# Editing a minibinder against a Burkholderiales SCP domain-containing protein

The target is an SCP domain-containing protein from Burkholderiales.

Target sequence: MLTRINALRASGASCGTSGNFPAVAPVVWNDKLTAASDGHALDMATKNYFSHDSQDGRSFSTRITNAGYTWAAAGENIAAGQQTVESVMNSWRNSAGHCANLMSANFVDVGVACRPAASASNTYSKYWVMDLGKSAR

Starting binder sequence: MVAVLIRRPEDVEEGLRILEEMVKTGQAKDGNMVILIREDAPKSVYKKLLKKYPDNVLQFKKENFAEVLRNIPSSYFKN

Structure prediction before any mutation:
């Protein structure tokens, strides 16, 4: 995943209605953002829902704070149903808002997680979360 | 979805720069962002943010910061 994120960032991208982004610096893996991403992917997969908001009322920014990441800026991309890293990256790069998050020069850190559905009755078979951040000083 | 935090008065300049960049590039818009600003930031900054982004600003106190972060209303994130 990280290699594909940074390949896109190094090449620049056209993000549809969000405009064109030049090449930007790579992001680095962050364990706290990954923990926040994993917790939300698991929650969606377990409780069968698809939303940036947790069902207990936590926003994505709250989950990032609770994982111990002190942010000046934060962003989140979610997806459900894609079976491969390639498929989810293509979906995100082809969505203007998700693509703009991927290409933002303001983000330095990234965490990503994927969780399989807890039940065959779930709406989606897989749940993906990417959290992006710029740490506060 | 995006969020920008202006935690301390000295963070105002950097926070505004990040926000302006995200808005200019279309990364931040109404319905996919929240701007958190502490109540002791200059009132002129808060009023300018409210005029420009009337549905996207959340003011907080130093004492309730952790509680506010746990309870950011979903109305800031309409998409």
């Amino acid at each position: 995943m990280l290699t594909r994120i940074n390949a896109l960032r190094a090449s620049g991208a056209s993000c549809g209605t969000s405009g064109n982004f030049p090449a930007v610096a790579p992001v680095v893996w962050n364990d706290k953002l990954t923990a926040a991403s994993d917790g939300h992917a698991l929650d969606m997969a377990t409780k069968n829902y698809f939303s940036h908001d947790s069902q207990d009322g936590r926003s994505f920014s709250t989950r990032i704070t609770n994982a111990g990441y002190t942010w000046a800026a934060a962003g989140e991309n979610i997806a459900a149903g894609q079976q491969t890293v390639e498929s989810v990256m293509n979906s995100w790069r082809n969505s203007a808002g998700h693509c703009a998050n991927l290409m933002s020069a303001n983000f330095v850190d990234v965490g990503v997680a994927c969780r399989p559905a807890a039940s065959a009755s779930n709406t989606y078979s897989k749940y993906w979360v990417m959290d992006l951040g710029k740490s506060a000083r | 979805m995006v969020a920008v935090l202006i935690r301390r008065p000295e963070d105002v300049e950097e926070g505004l720069r990040i926000l302006e960049e995200m808005v200019k590039t279309g990364q931040a818009k109404d319905g996919n962002m929240v701007i958190l600003i502490r109540e002791d930031a200059p009132k002129s900054v808060y009023k300018k943010l409210l005029k420009k982004y009337p549905d996207n600003v959340l003011q907080f106190k130093k004492e309730n910061f952790a509680e506010v972060l746990r309870n950011i209303p979903s109305s800031y994130f309409k998409n």

None of these binders has been made or tested; every structure and binding effect here is a computed prediction.

## The binder's strand and flanking contacts

The first design is Q27P/L69T. The binder's loop residue Gln27 rests on target Ala100 and hydrogen-bonds to Asn101 and Ser104. Binder Leu69, in the third helix, lies against target Thr65 and Trp71, with a backbone hydrogen bond to Thr62. In this variant, predicted recognition of the target is far poorer than in the starting binder, which remains the parent sequence. No reliable bound arrangement emerges. Proline lacks glutamine's amide and threonine offers less nonpolar surface than leucine, so either edit could be responsible.

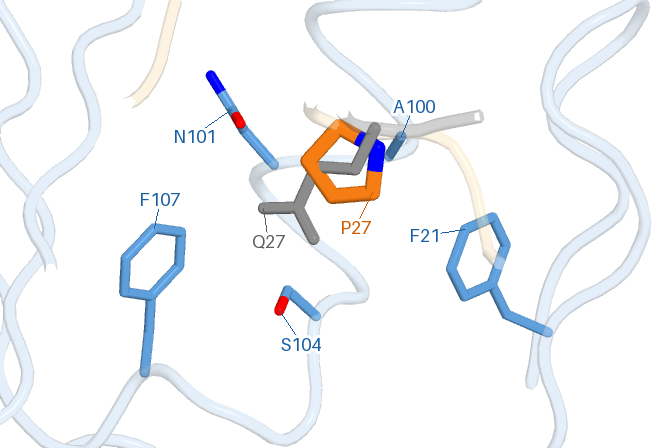
Q27P near target Ala100, Asn101 and Ser104, with the old side chain in gray, the new one in orange and target residues in blue. Only one of the repeated predictions is pictured each time, with dashes for its possible hydrogen bonds; the discussion ignores those that don't recur across predictions.

L5V shortens a side chain in the binder's first strand, where Leu5 packs against target Trp71 and pairs backbones with Ala72. Predicted affinity increases relative to the parent sequence, and the edit is carried forward. Val5 keeps both interactions and also packs against Ala72, while binder Arg7 gains a hydrogen bond to the backbone of target Trp71. Valine branches close to the backbone and favors strands, so it may help this segment settle against the target.

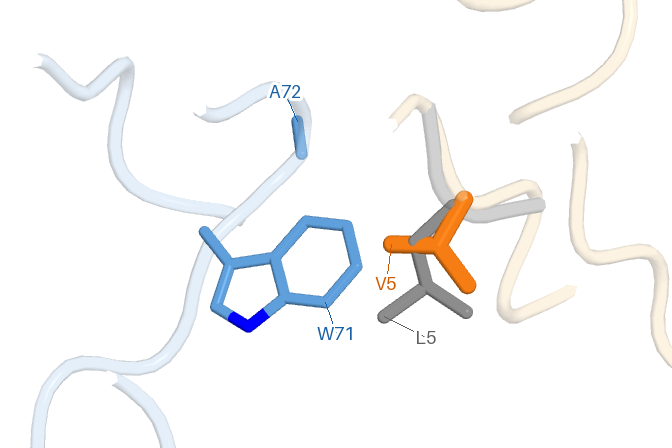
L5V beside target Trp71 and Ala72.

I18A trims Ile18, which sits in the binder's first helix against target Asn106 and Lys134. Where this edit is made, predicted affinity falls steeply, and the edit is discarded. The binder can no longer be placed with confidence. Alanine probably leaves a gap where isoleucine's bulk supported the helix against the target.

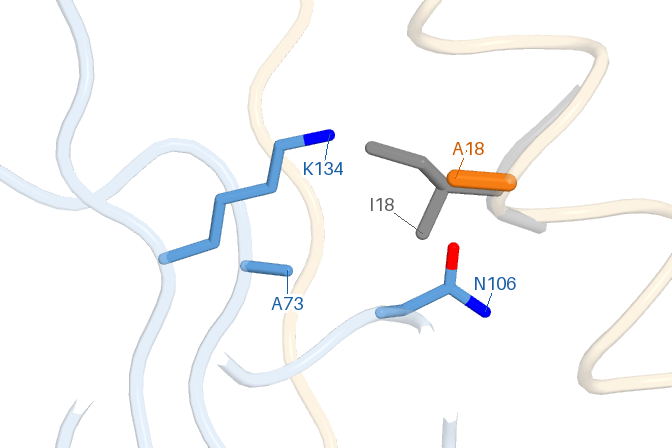
I18A with target Ala73, Asn106 and Lys134.

## The loop after the strand

R7L replaces binder Arg7, the loop residue now hydrogen-bonded to the backbone of target Trp71. This edit yields a much looser predicted binder and is not kept. The modelled complex becomes uncertain. A leucine side chain cannot donate a hydrogen bond, so the loop plausibly loses an anchor.

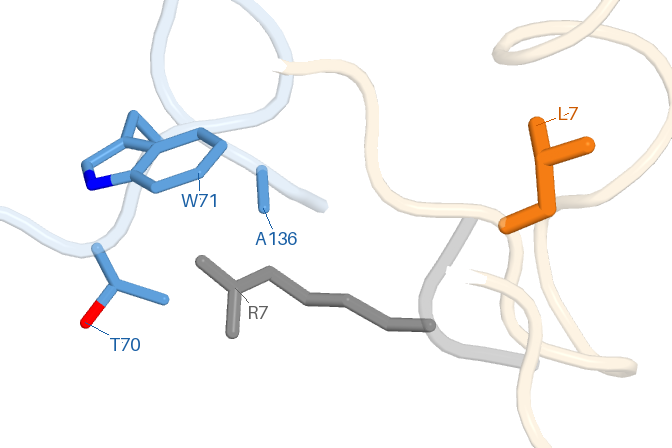
R7L near target Thr70, Trp71 and Ala136.

R7E reverses the charge of that same Trp71-bonded arginine. The variant is predicted to be a worse binder than the parent sequence, so Arg7 stays. Glu7 gives up the backbone bond and forms a salt bridge with target Arg137, against which binder Arg8 now packs. The new charge pair may explain why glutamate fares less badly than leucine, but it apparently cannot replace what arginine supplies.

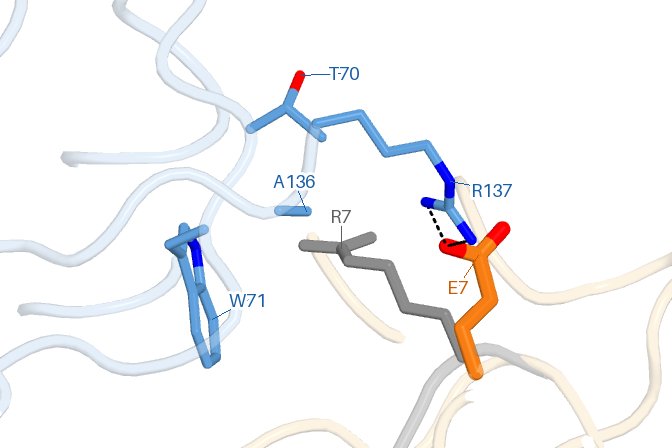
R7E with target Trp71, Ala136 and Arg137.

V2I/R7E combines that reversal with an edit at binder Val2, a strand residue that only grazes target Phe60, Ala74, Gly75, Asn101 and Phe107. Predicted recognition is poorer than in the parent sequence, and neither edit is retained. Ile2 packs against target Phe107, while Glu7 merely brushes Arg137. Since R7E is unfavorable alone, it could account for the decline; the added packing does not rescue it.

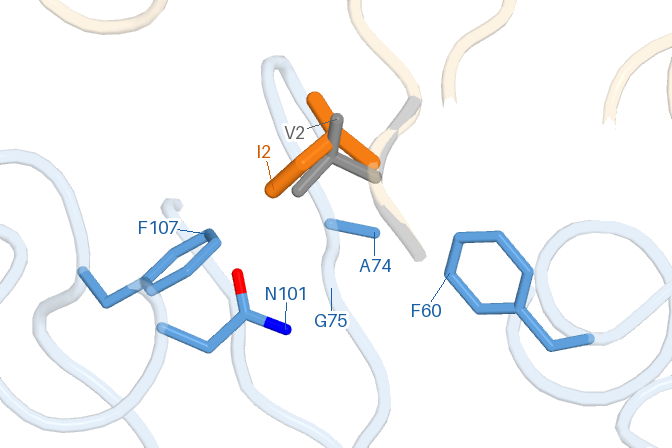
V2I among target Phe60, Ala74, Gly75, Asn101 and Phe107.

## Two helical patches on the target

In L69Y/I72N, binder Leu69 starts out against target Ser61, Thr62 and Thr65, with its backbone bond to Thr62, while binder Ile72 lightly touches Ser59 and Ser61. Computed affinity decreases against the parent sequence, and the pair is dropped. Tyr69 packs on Ser61 and Thr62 and hydrogen-bonds to Ser61, but loses Thr65 and the backbone bond. Asn72 makes no lasting contact. A rigid ring may fit here less well than leucine, though the effects of the two edits cannot be separated.

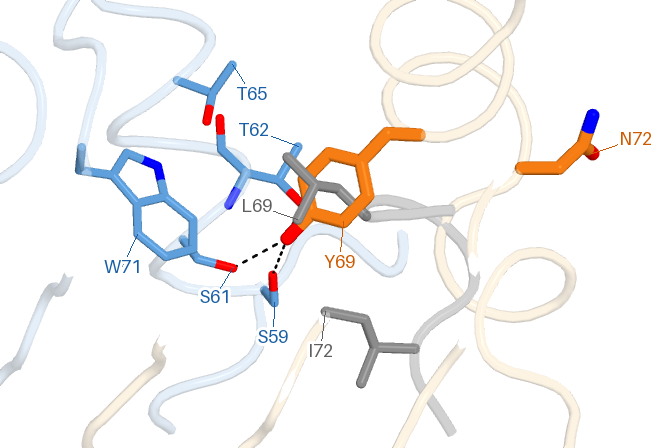
L69Y/I72N near target Ser59, Ser61, Thr62 and Thr65.

G26Y adds a large ring at binder Gly26, a loop residue in faint contact with target Ser18. With this edit, predicted affinity drops sharply, so glycine stays. Tyr26 packs against target Ala100 and Asn101 and hydrogen-bonds to Asn101, but binder Gln27 loses its hold on both residues. Tyrosine appears to displace a useful neighbor, and the loop may also need backbone angles that glycine adopts most easily.

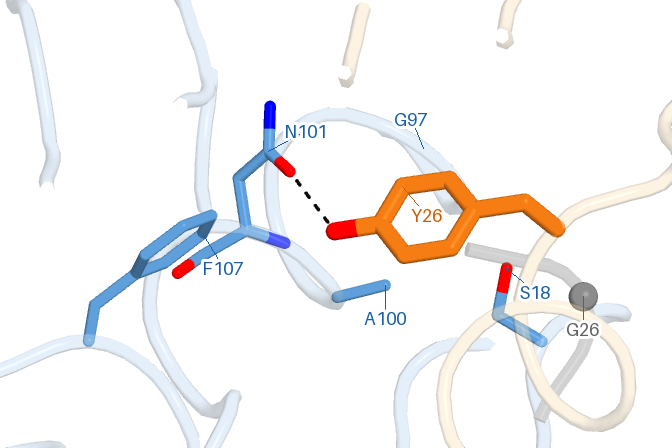
G26Y with target Ser18, Ala100 and Asn101.

Q27L changes that neighbor, binder Gln27, which packs on target Ala100 and Asn101 and hydrogen-bonds to Asn101 and Ser104. The edit yields a looser predicted binder and is set aside. Leu27 preserves the packing but makes no hydrogen bonds. This suggests that the polar amide matters here, consistent with the earlier result for the pair containing proline.

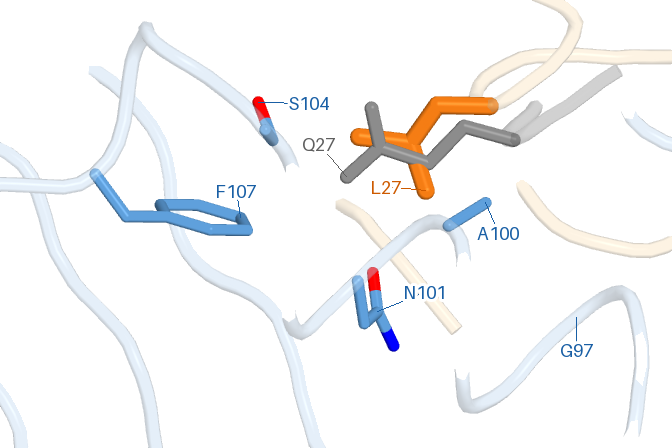
Q27L beside target Ala100, Asn101 and Ser104.

## The binder's first helix and amino terminus

R17L removes the positive charge of binder Arg17, which lies in the first helix near the similarly charged target Lys134. The variant is predicted to be about as good a binder as the parent sequence, which is left unchanged. Leu17 has no steady contact with the target. The repulsion may be mild, since flexible, exposed charges are screened by water.

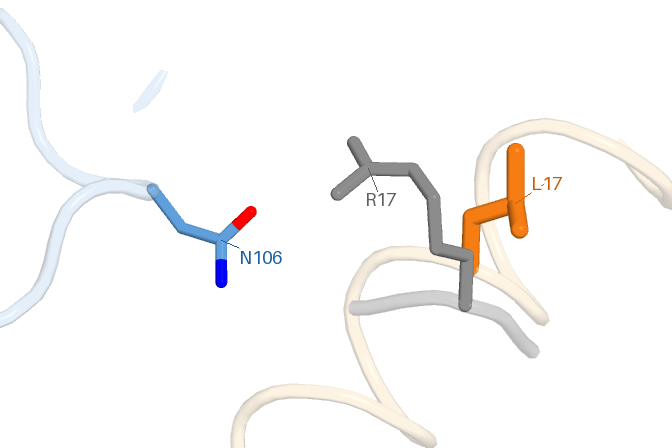
R17L near target Asn106.

A3H/R7S alters binder Ala3, which packs against target Phe60 and Trp71 and pairs backbones with Ala74, along with the Trp71-bonded Arg7. Predicted recognition is far poorer than in the parent sequence, and both edits are discarded. No dependable docking arrangement is found. Histidine may crowd the aromatic residues, but losing Arg7 could be enough by itself.

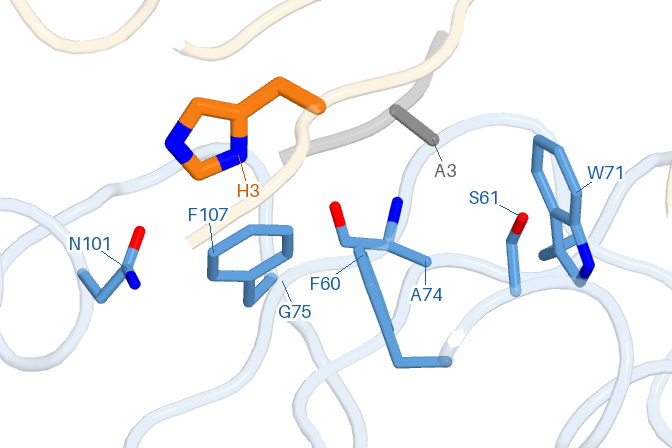
A3H with target Phe60, Trp71 and Ala74.

A3I/T25L enlarges the same strand alanine and replaces binder Thr25, a helix residue that rests on target Phe21 and makes a backbone hydrogen bond to Ser18. Expected affinity decreases greatly from that of the parent sequence, so the pair is not adopted. The binder's placement is again unresolved. Both larger residues tried at position 3 accompany large losses, hinting at a tight space, but neither is tested alone.

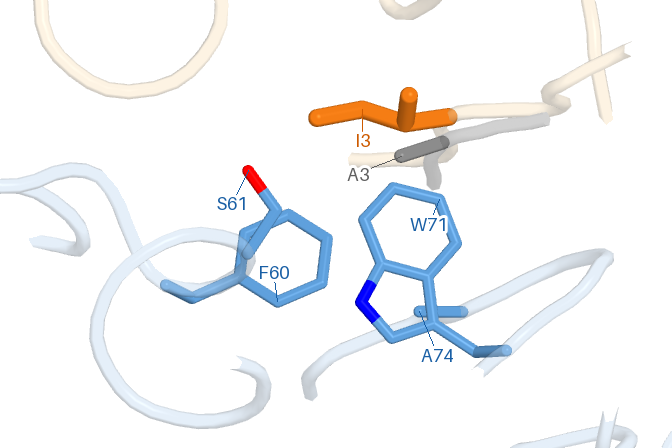
A3I beside target Phe60, Trp71 and Ala74.

V2F puts an aromatic ring at binder Val2, whose contacts around target Phe60, Gly75 and Phe107 are only glancing. Where this edit is made, predicted affinity slips, and valine is retained. Phe2 packs against target Ala73 and Phe107, while binder Gln27 loses its hydrogen bond to target Ser104. The extra bulk may disturb the nearby loop. As with isoleucine, reaching Phe107 does not ensure a better design.

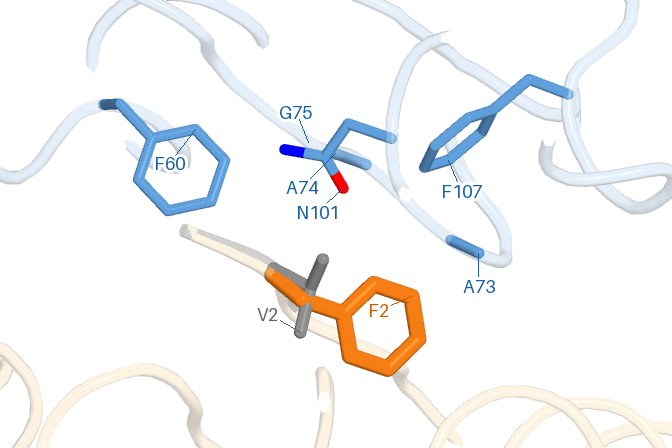
V2F with target Ala73, Asn101 and Phe107.

D11Q neutralizes binder Asp11, a first-helix residue just within reach of target Arg137. It yields a looser modelled binder and is dropped. Gln11 only skims target Ala136 and Arg137. These contacts explain little, though a longer-range attraction between aspartate and arginine may have been lost.

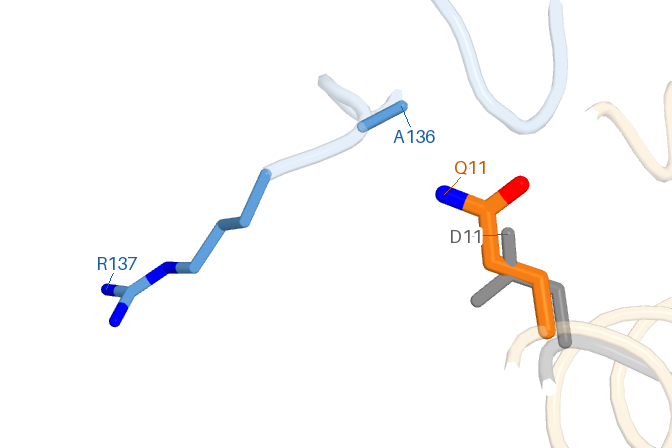
D11Q near target Ala136 and Arg137.

M1H/E10P replaces binder Met1, which packs against target His52 and Phe60 and pairs backbones with Glu76, and binder Glu10, which has no regular target contact. The variant is predicted to be a much worse binder than the parent sequence and is not kept. It has no credible bound position. Histidine may fit poorly in methionine's place, or proline may alter the start of the first helix.

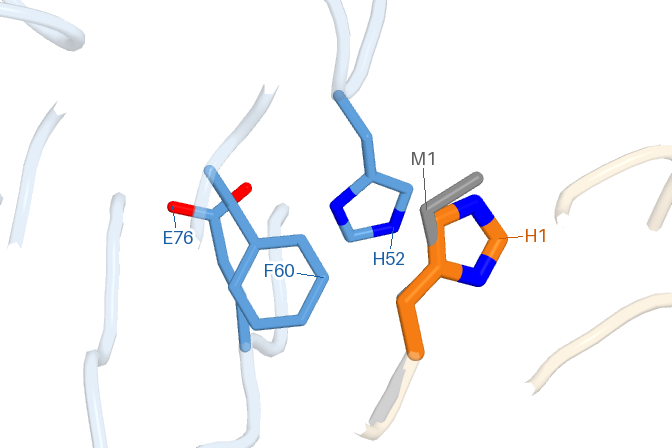
M1H with target His52, Phe60 and Glu76.

M1K changes only that methionine, with its packing on target His52 and Phe60 and its backbone bond to Glu76. Predicted recognition is far poorer than in the parent sequence, so Met1 stays. Lys1 keeps all those interactions, although binder Ala3 loses contact with target Phe60 and binder Leu69 stops packing on Thr62. The contacts hardly explain so large a decline. One possibility is that lysine's charge is costly to shelter in a site suited to a nonpolar chain.

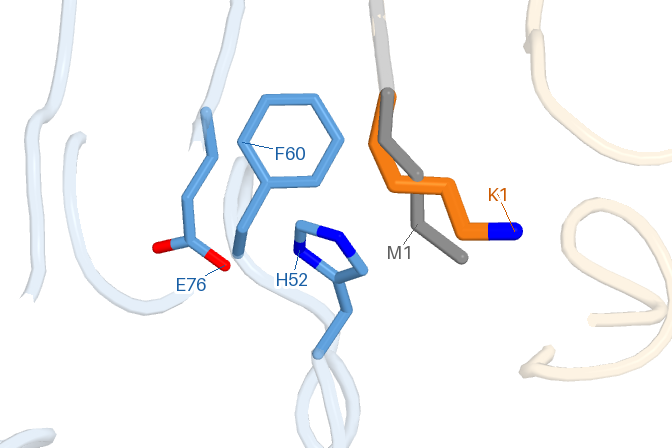
M1K beside target His52, Phe60 and Glu76.

## In and around the paired strands

V4I/E21D lengthens binder Val4, a strand residue grazing target Trp71, Ala72 and Ala73, and shortens binder Glu21, which hydrogen-bonds from the first helix to target Asn106. Predicted affinity increases over the parent sequence, and both edits are carried forward. Ile4 still touches the target only lightly, and Asp21 keeps the bond to Asn106. Elsewhere, binder Phe77 gains packing on target Ser59, while binder Gln27 loses its bond to Ser104. Isoleucine may fill space better, or the shorter aspartate may pay less to be held still, but neither edit can be credited alone.

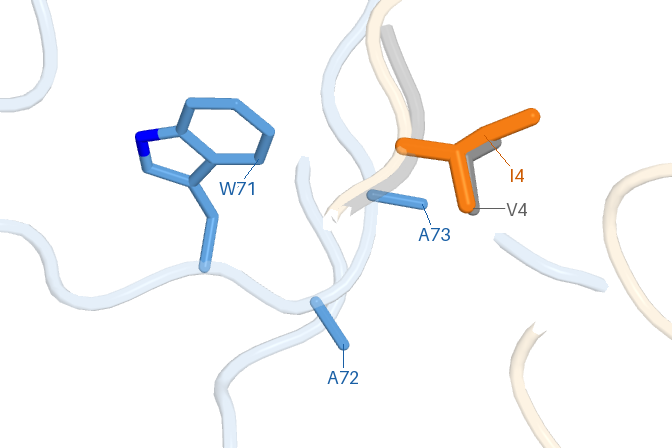
V4I with target Trp71, Ala72 and Ala73.

V34A shrinks Val34 in the binder's second strand, a residue with no sustained target contact. With this edit, computed affinity climbs, and the design becomes the parent sequence. Ala34 also stays clear of the target. Binder Leu69 gains packing on target Ser61 and Trp71, while binder Leu36 leaves Trp71 and binder Ala3 leaves Phe60. The benefit is probably indirect, perhaps from repacking within the binder that lets its third helix sit better.

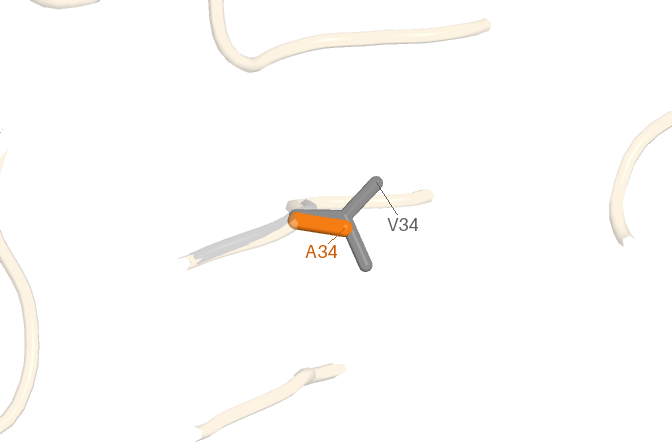
V34A, with no target residue close enough to be drawn.

R7Q/N79Q replaces binder Arg7, which now packs against target Ala136 as well as bonding to the Trp71 backbone, and binder Asn79, which brushes target His52. The pair yields a far looser predicted binder and is discarded. Gln7 makes no stable contact, and Gln79 still only brushes His52. Given the other results at position 7, losing arginine is the likelier cause: glutamine can donate hydrogen bonds but lacks its reach and charge.

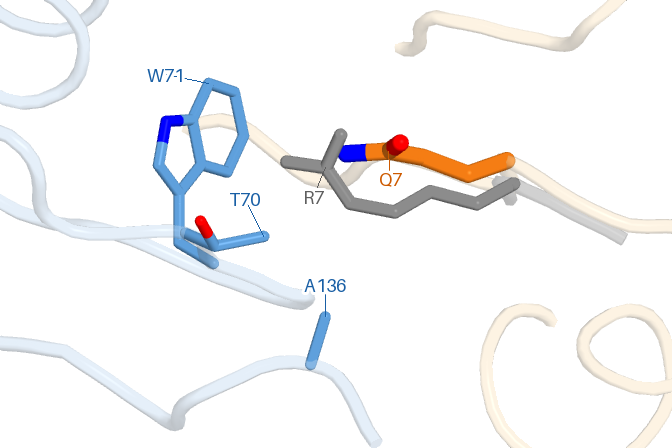
R7Q near target Thr70, Trp71 and Ala136.

## What the target asks of a binder

The best design carries V4I/L5V/E21D/V34A. It is predicted to bind far better than the starting binder, and its interface is modelled with confidence.

Final binder sequence: MVAIVIRRPEDVEEGLRILEDMVKTGQAKDGNMAILIREDAPKSVYKKLLKKYPDNVLQFKKENFAEVLRNIPSSYFKN

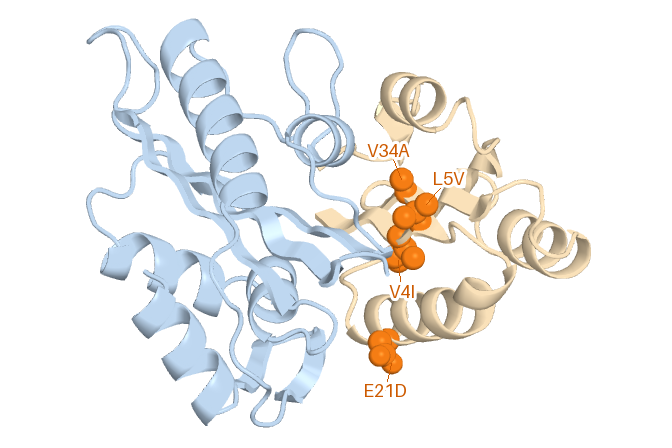
The whole final complex, with the target in pale blue, the binder in pale orange and side chains that differ from the start as orange spheres.

The predictions favor a binder strand that pairs with the target backbone at Glu76, Ala74 and Ala72. Along it, they favor methionine at binder position 1 against target His52 and Phe60, a compact valine at 5 against Trp71 and Ala72, and, less certainly, a small residue at 3. Just beyond the strand, arginine at 7 bonds to the Trp71 backbone, and every design replacing it fares worse.

On the flanks, the favored binder has a bulky nonpolar residue at 18 against target Asn106, an acidic hydrogen-bonding partner for Asn106 at 21, glycine at 26, and glutamine at 27 for target Ala100 and Asn101. Binder Leu69 covers target Ser61, Thr62, Thr65 and Trp71, apparently helped by alanine at 34. Binder Met22 and Phe77 rest on target Phe107 and Phe60 respectively, though neither is varied.

The predictions argue against lysine at binder position 1, large rings at 2 or 26, trimming position 18, and removing the charge at 11 or the amide at 27. They favor close fit and preserved hydrogen bonds over extra bulk that adds contacts at a neighbor's expense.